# Reading a nanobody interface on a cupin domain

The nanobody covers a surface of a Cupin type-2 domain-containing protein that is built mostly from loops: a polar stretch near the N-terminus, a glycine-rich loop leading to an arginine, and a C-terminal segment with aromatic side chains. All structures and outcomes here are computed, with each verdict drawn from a predicted complex rather than an experiment.

Target sequence: MTTETLENVEGRDIGSGVSIIRERTDVDGSGPRLHQHPYRETFVIIHGRARFTIGDSEREGGAGDVLVVPAEAPHKFAVIGPEVYEAVHIHESDHFITEWLE

Starting nanobody: QVQLQESGGGLVQAGGSLRLSCTASGRTSSINVMGWFRQAPGKDREFVAAIDLISPGTDNAGSVKGRFTISRDNAKNTVYLQMNSLKPEDTAVYYCAAGRFLGGTEEKFYKYWGQGTQVTVSS

Predicted starting complex, target first:
Amino acid sequence: MTTETLENVEGRDIGSGVSIIRERTDVDGSGPRLHQHPYRETFVIIHGRARFTIGDSEREGGAGDVLVVPAEAPHKFAVIGPEVYEAVHIHESDHFITEWLE
Amino acid sequence: QVQLQESGGGLVQAGGSLRLSCTASGRTSSINVMGWFRQAPGKDREFVAAIDLISPGTDNAGSVKGRFTISRDNAKNTVYLQMNSLKPEDTAVYYCAAGRFLGGTEEKFYKYWGQGTQVTVSS
Repeated sequence: MTTETLENVEGRDIGSGVSIIRERTDVDGSGPRLHQHPYRETFVIIHGRARFTIGDSEREGGAGDVLVVPAEAPHKFAVIGPEVYEAVHIHESDHFITEWLE
Repeated sequence: QVQLQESGGGLVQAGGSLRLSCTASGRTSSINVMGWFRQAPGKDREFVAAIDLISPGTDNAGSVKGRFTISRDNAKNTVYLQMNSLKPEDTAVYYCAAGRFLGGTEEKFYKYWGQGTQVTVSS
């Protein structure tokens, strides 16, 4: 690949219908405030754990899990450290669109 | 891998205004959020404001809400903190910080930090 890790890639820049975030952090509690997208978002968790709030439900996701957040569903997550959280977040859009609810 | 450089600090009378700038360089694709913290003498460093670099979204500490506005110029990799209606208690060293997520207000959520710029508000 390149000499640097690409953390955020919008599909429109690479000819893809999806945009990708590669997340890697060990900071306990790290994560976005409540928000939603006009598209689905899929979390493919490779390592570690995070607590997800999706709609009215809260659940833990860990290595090997695949979580899907529906379009227009309010959500947030918080990394559970000190183990490294590593995941691929797939946005079903060729660019990032976020509506912050908090 | 990311360097943050603040500018715009200085001395201003109470009620006045000041605009801080912070320019990011290096591996800027690794950051999604830039913001400001401040530290008054003898106090812990505290969150002031942050802005998402990808989508519309800001966060402001309650003590500065309505007085401070954070904005960005992505073409210049620069964020601005417009400080209006300044009070003596706004006197502090202001630090630019960068991280990945909007919503975190603790220092541990910000990986990159500038060296700080002094803002002094005289009564």

Numbering is sequential along each chain and follows no antibody scheme. Every mutation is in the binder, and each variant is built on and compared with the current lead, initially the starting nanobody.

## The three CDRs on the target's loops

The first variant, p.Pro56Ser, is predicted to be strongly damaging. In CDR2, the backbone of Pro56 hydrogen-bonds to target Trp100, whereas the serine variant cannot be placed reliably on the target. Serine could make the same backbone bond, so the cost may lie in losing proline's restraint on the loop.

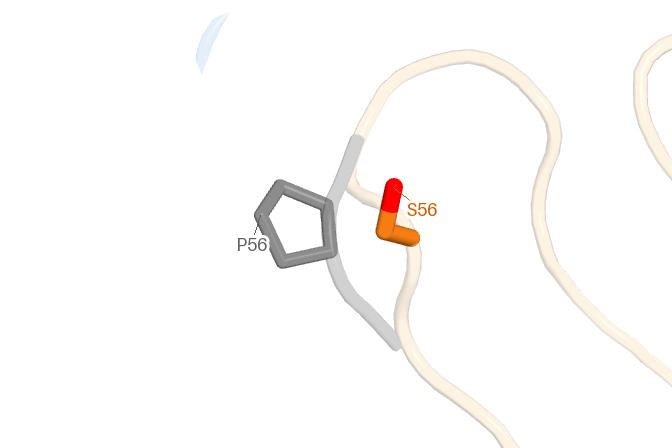
The site of p.Pro56Ser, with no target residue near enough to draw; close-ups show the old side chain in gray, the new one in orange and target residues in blue. These views use one predicted model apiece and draw its polar contacts as dashes; the discussion ignores those that don't recur across predictions.

Pairing p.Phe101Met with p.Leu102Asp in CDR3 is predicted to be severely damaging. Phe101 lies against target Glu23, Ser30, Gly31, Pro32 and Phe77. Leu102 rests on target Arg33 and Trp100 and shares a backbone hydrogen bond with that arginine. No dependable binding mode remains in the variant. Either losing the flat ring or putting a charge at a packing site could be responsible.

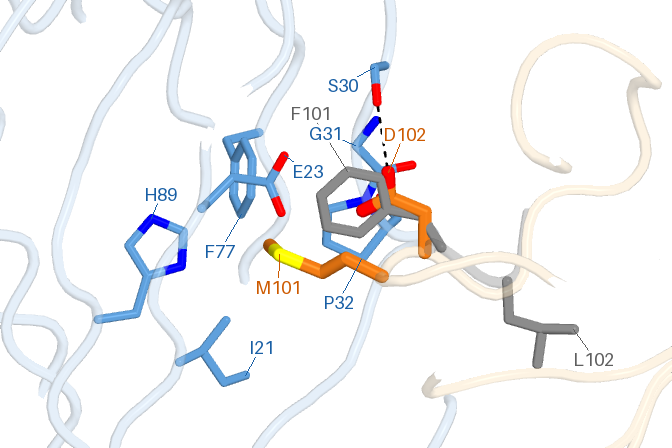
Mutations p.Phe101Met and p.Leu102Asp, with target residues including Glu23, Pro32 and Phe77.

In CDR1, p.Arg27Gln is predicted to be strongly damaging. Arg27 forms a salt bridge with target Glu7 and lies along target Thr5, hydrogen-bonding to its backbone. Neutral glutamine cannot keep the salt bridge, and the binder's placement becomes uncertain, suggesting that the starting interface leans on this anchor.

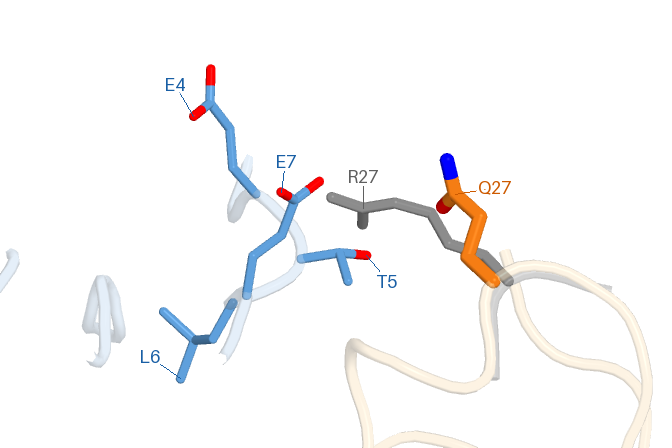
Mutation p.Arg27Gln beside target Glu4, Thr5, Leu6 and Glu7.

Together, p.Asp52Ala and p.Leu102Asp are predicted to be damaging. Both original side chains touch target Trp100, and the variant has no trustworthy docked arrangement. Alanine offers the indole ring less surface, and aspartate is a poor substitute for nonpolar leucine, but their effects cannot be separated.

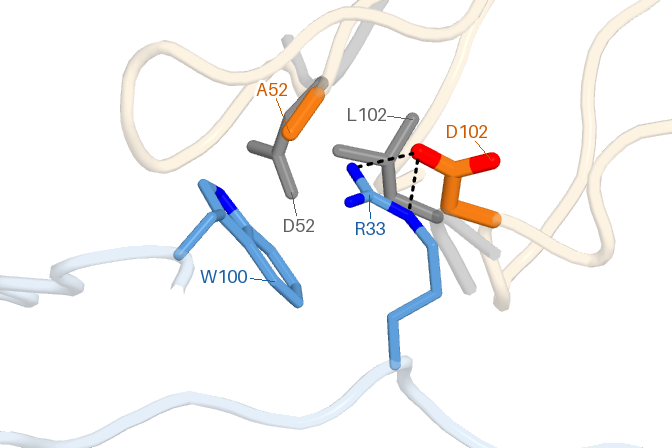
Mutations p.Asp52Ala and p.Leu102Asp with target Arg33 and Trp100.

Combining p.Arg27Gln with p.Leu102Phe is predicted to be strongly advantageous, and this variant becomes the current lead. Gln27 makes no consistent target contact here, while Phe102 keeps leucine's backbone bond and its packing against target Arg33 and Trp100. Binder Asp59 now also packs against that arginine, and the backbone of binder Gly103 hydrogen-bonds to it. Binder Pro56 loses its bond to target Trp100.

Because p.Arg27Gln alone is predicted to be damaging, the gain points to Phe102, at least in this background. An aromatic ring suits both arginine's flat, charged group and tryptophan's indole, and it may secure this patch enough to make the Arg27 anchor dispensable.

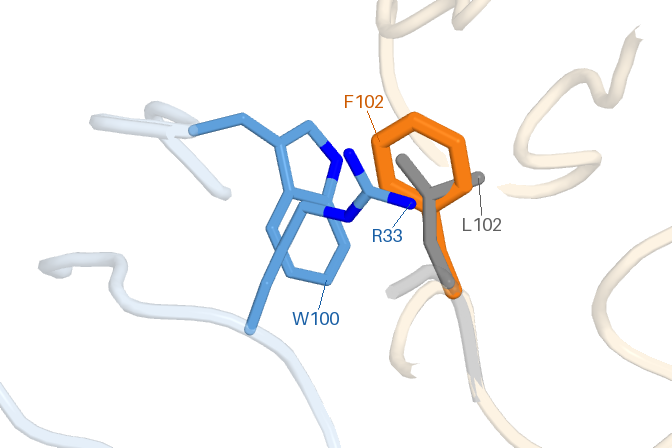
Mutation p.Leu102Phe with target Arg33 and Trp100.

## CDR3 and the surrounding contacts

The variant carrying p.Asn32Gln and p.Phe101Tyr is predicted to be severely damaging. In the current lead, Asn32 hydrogen-bonds to target Asn8, and Phe101 nestles against the glycine-rich loop and target Phe77. The new side chains add only a methylene and a hydroxyl, yet no convincing complex emerges. One or both sites may have little room to spare.

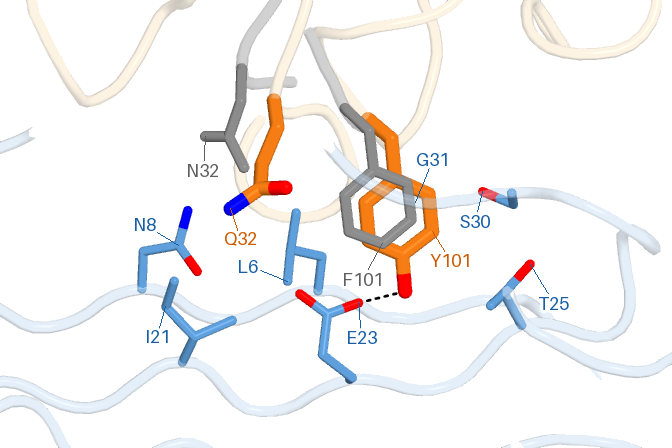
Mutations p.Asn32Gln and p.Phe101Tyr, with target residues including Asn8, Glu23 and Gly31.

With p.Pro56Gly and p.Phe102Trp, the predicted effect is strongly damaging. Pro56 now only grazes target Trp100, while Phe102 sits against both it and target Arg33. The variant's position is too uncertain to read new contacts. Glycine may loosen CDR2, or tryptophan may be too bulky for the site.

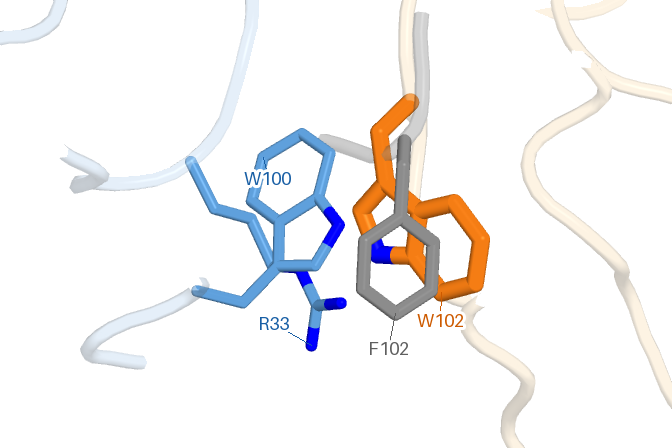
Mutation p.Phe102Trp beside target Arg33 and Trp100.

The adjacent mutations p.Phe102Trp and p.Gly103Ser are predicted to be highly damaging. Both original residues hold target Arg33 through their backbones, and the variant finds no reliable fit. Backbone bonds still depend on side chains: a larger ring could displace the loop, and serine could disfavor a bend that glycine permits.

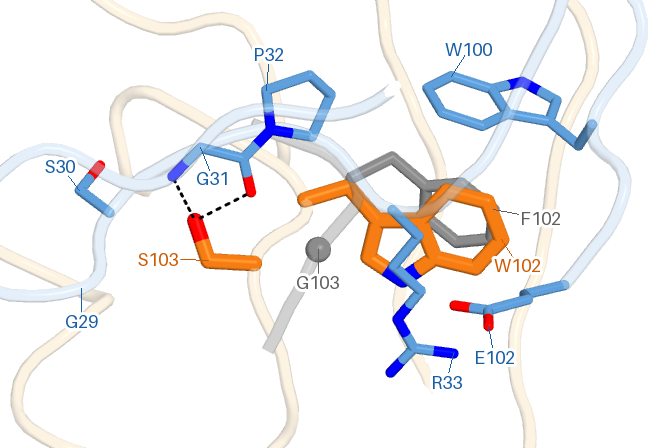
Mutations p.Phe102Trp and p.Gly103Ser, with target residues including Pro32, Arg33 and Trp100.

Introducing p.Ser55Gly alongside p.Phe102Trp is predicted to be strongly damaging. Ser55 touches target Thr98 and hydrogen-bonds to its backbone through a hydroxyl that glycine lacks. The variant's placement is again unresolved. Trp102 is a recurring suspect, although these variants do not isolate it.

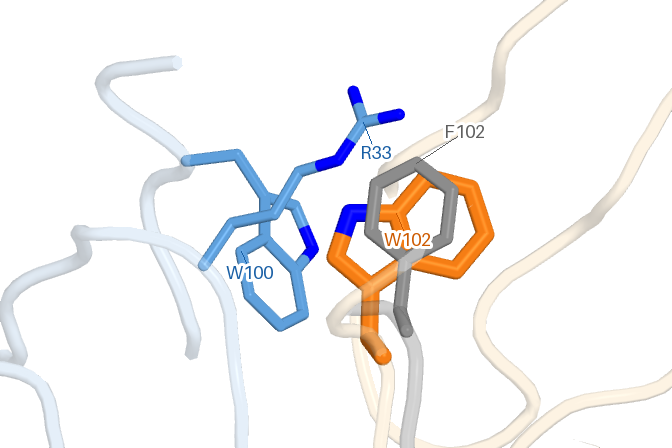
Target Arg33 and Trp100 around the p.Phe102Trp mutation.

The combination of p.Phe102Tyr and p.Lys108Phe is predicted to be severely damaging. Lys108 leans on target Val27 and hydrogen-bonds to the backbone of target Asp28, a bond that a phenyl ring cannot supply. Tyrosine, meanwhile, brings a hydroxyl to the packing site at target Arg33 and Trp100. Without a credible model of the new complex, either could be the cause.

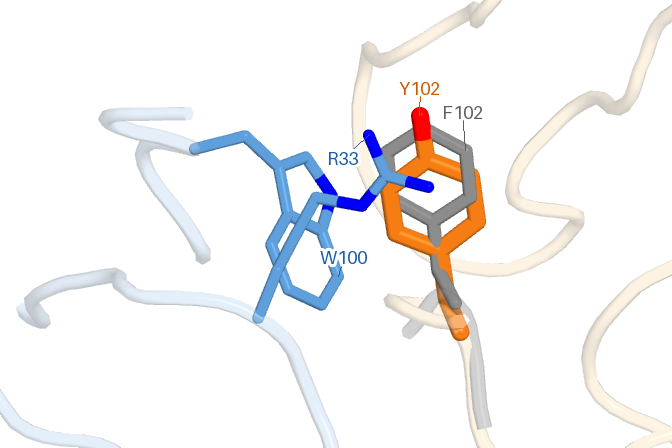
Mutation p.Phe102Tyr, overlaid on the current lead's pose, with target Arg33 and Trp100.

The pair p.Gly57His and p.Phe101Asn is predicted to be strongly damaging. Gly57 only skims target Trp100, whereas Phe101 fills the patch around target Pro32 and Phe77. The variant has no well-defined placement. Small, polar asparagine probably cannot replace the ring, though histidine might also disturb CDR2.

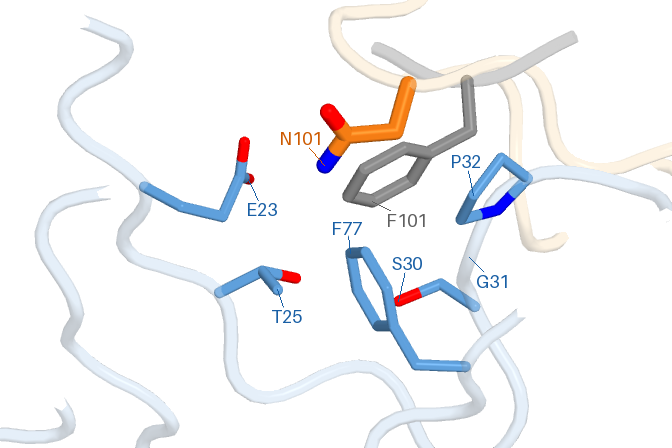
Mutation p.Phe101Asn, overlaid on the current lead's pose, with target residues including Glu23, Pro32 and Phe77.

When p.Phe102Trp comes with p.Phe109His, the result is predicted to be highly damaging. In the current lead, Phe102 rests on target Arg33 and Trp100, and Phe109 covers target Val27, Gly29 and Ser30. Neither new ring can be located with any certainty. Tryptophan's bulk may again be the obstacle, and the smaller, more polar histidine could be a poorer partner for the valine.

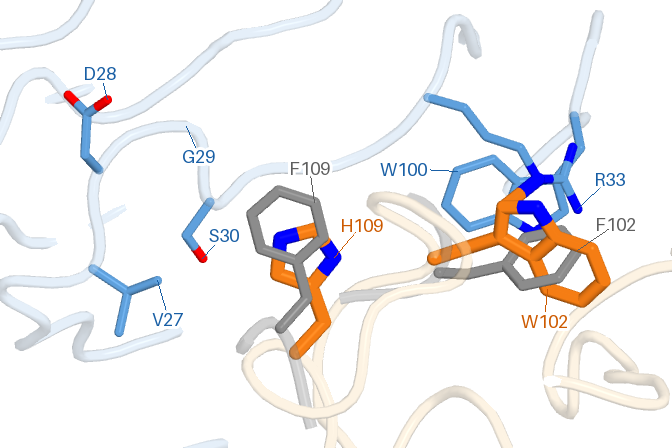
Mutations p.Phe102Trp and p.Phe109His, with target residues including Val27, Ser30, Arg33 and Trp100.

## Along the target's N-terminal stretch

On its own, p.Ser29Lys in CDR1 is predicted to be advantageous, and it joins the current lead. Serine and lysine alike make only glancing contact with target Asn8, so the contacts do not explain the gain. Attraction to nearby target Asp13 is one possibility.

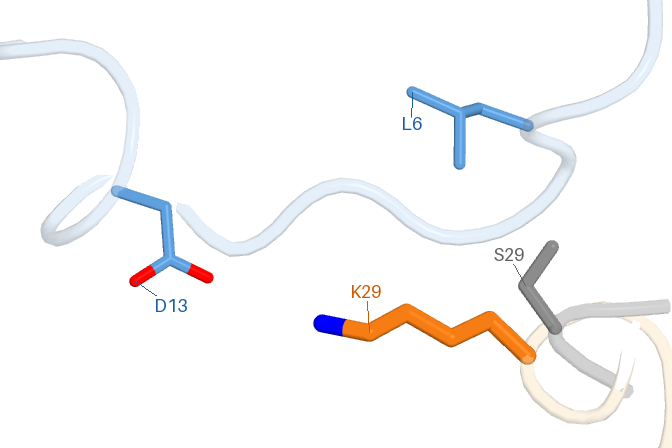
Mutation p.Ser29Lys with target Leu6 and Asp13.

Adding p.Ile54Tyr and p.Glu107Pro is predicted to be advantageous, and both are carried forward. In CDR2, Tyr54 preserves isoleucine's packing against target Phe96 and adds a hydrogen bond to target Asn8, a dual role that suits a ring with a polar tip. Neither Glu107 nor Pro107 consistently touches the target, though proline could stiffen CDR3.

Elsewhere, binder Lys29 gains backbone hydrogen bonding to target Asn8 and a salt bridge with target Asp13, while binder Lys108 loses its bond to target Asp28. The benefit cannot be assigned to either mutation alone.

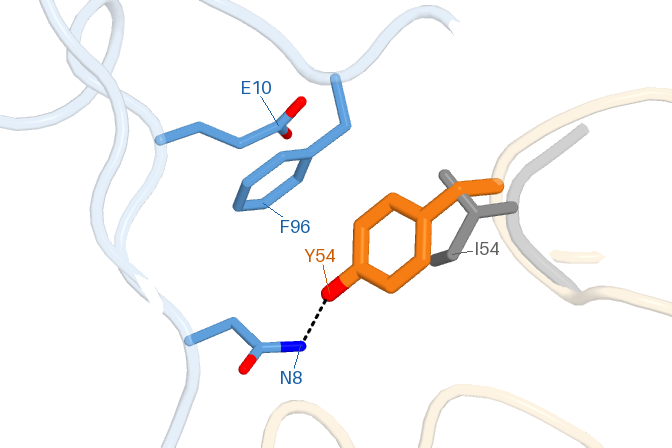
Mutation p.Ile54Tyr with target Asn8, Glu10 and Phe96.

The CDR1 mutation p.Ser30Arg is predicted to be tolerated, with essentially no change, so the current lead keeps serine. Binder Ser30 rests against target Thr5 and Glu7. Arginine retains that packing and adds a hydrogen bond to the threonine's backbone, perhaps offset by the cost of ordering a long side chain.

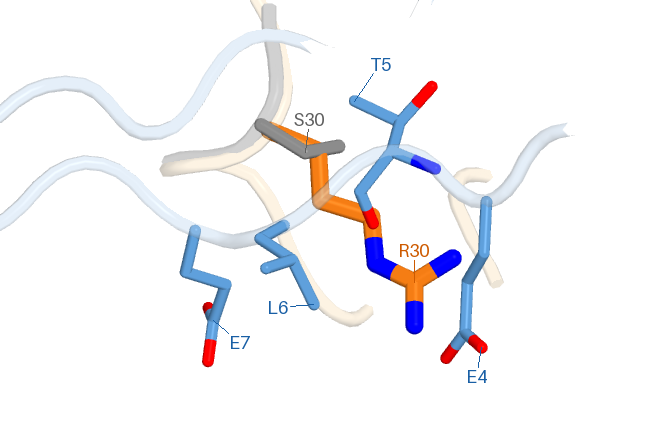
Mutation p.Ser30Arg beside target Glu4, Thr5, Leu6 and Glu7.

## The loop around target Val27

In CDR3, p.Phe109Leu is predicted to be damaging and is not kept. Phe109 spans target Val27, Gly29 and Ser30, but leucine reaches only the serine. Binder Ser55 also trades its hydrogen bond to the backbone of target Thr98 for one to target Trp100. A broad, nonpolar ring seems to cover the Val27 loop better than a branched chain does.

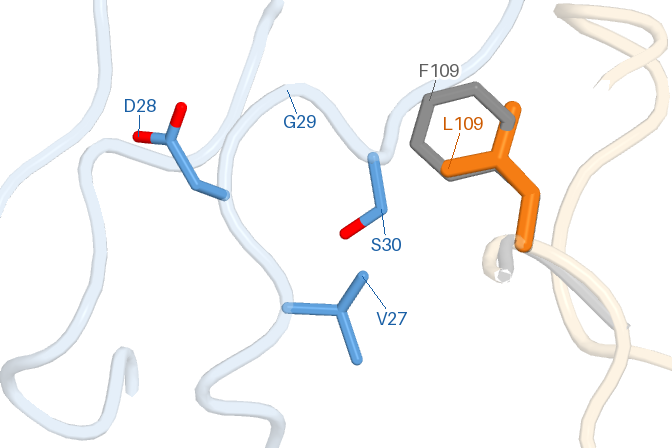
Mutation p.Phe109Leu with target Val27, Asp28, Gly29 and Ser30.

## The interface as a whole

The best design carries p.Arg27Gln, p.Ser29Lys, p.Ile54Tyr, p.Leu102Phe and p.Glu107Pro. Together they are predicted to be strongly advantageous over the start, and the interface is modelled with confidence.

Final nanobody: QVQLQESGGGLVQAGGSLRLSCTASGQTKSINVMGWFRQAPGKDREFVAAIDLYSPGTDNAGSVKGRFTISRDNAKNTVYLQMNSLKPEDTAVYYCAAGRFFGGTEPKFYKYWGQGTQVTVSS

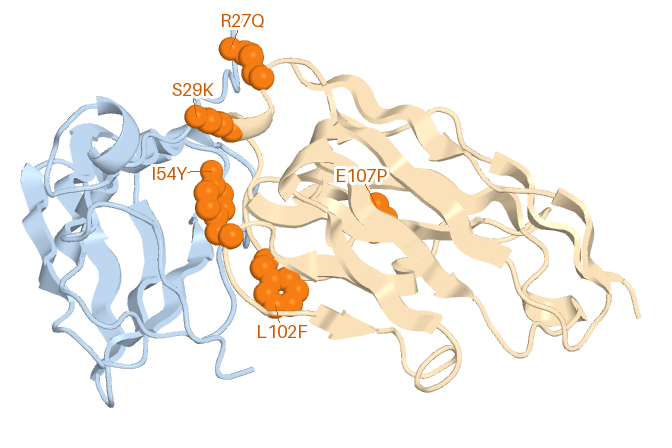
The whole final complex, with the target in pale blue, the binder in pale orange and side chains that differ from the start as orange spheres.

The predictions favor a binder with phenylalanine at three CDR3 positions: 101 against target Pro32 and Phe77, 102 against target Arg33 and Trp100, and 109 across the target's Val27 loop. Binder Asp59 and Gly103 help hold target Arg33, and binder Arg100, never varied, forms a salt bridge with target Glu23.

Around that core, they favor hydrogen-bonding partners for target Asn8 (binder Asn32 and Tyr54) and a positive side chain at binder position 29 near target Asp13. Binder position 27 can do without its charge once Phe102 is present, and position 30 accepts serine or arginine.

They disfavor serine in place of binder Pro56 and leucine in place of Phe109. On the weaker evidence of paired mutations, they also argue against replacing Phe101, against histidine at 109, and against aspartate, tyrosine or tryptophan at 102.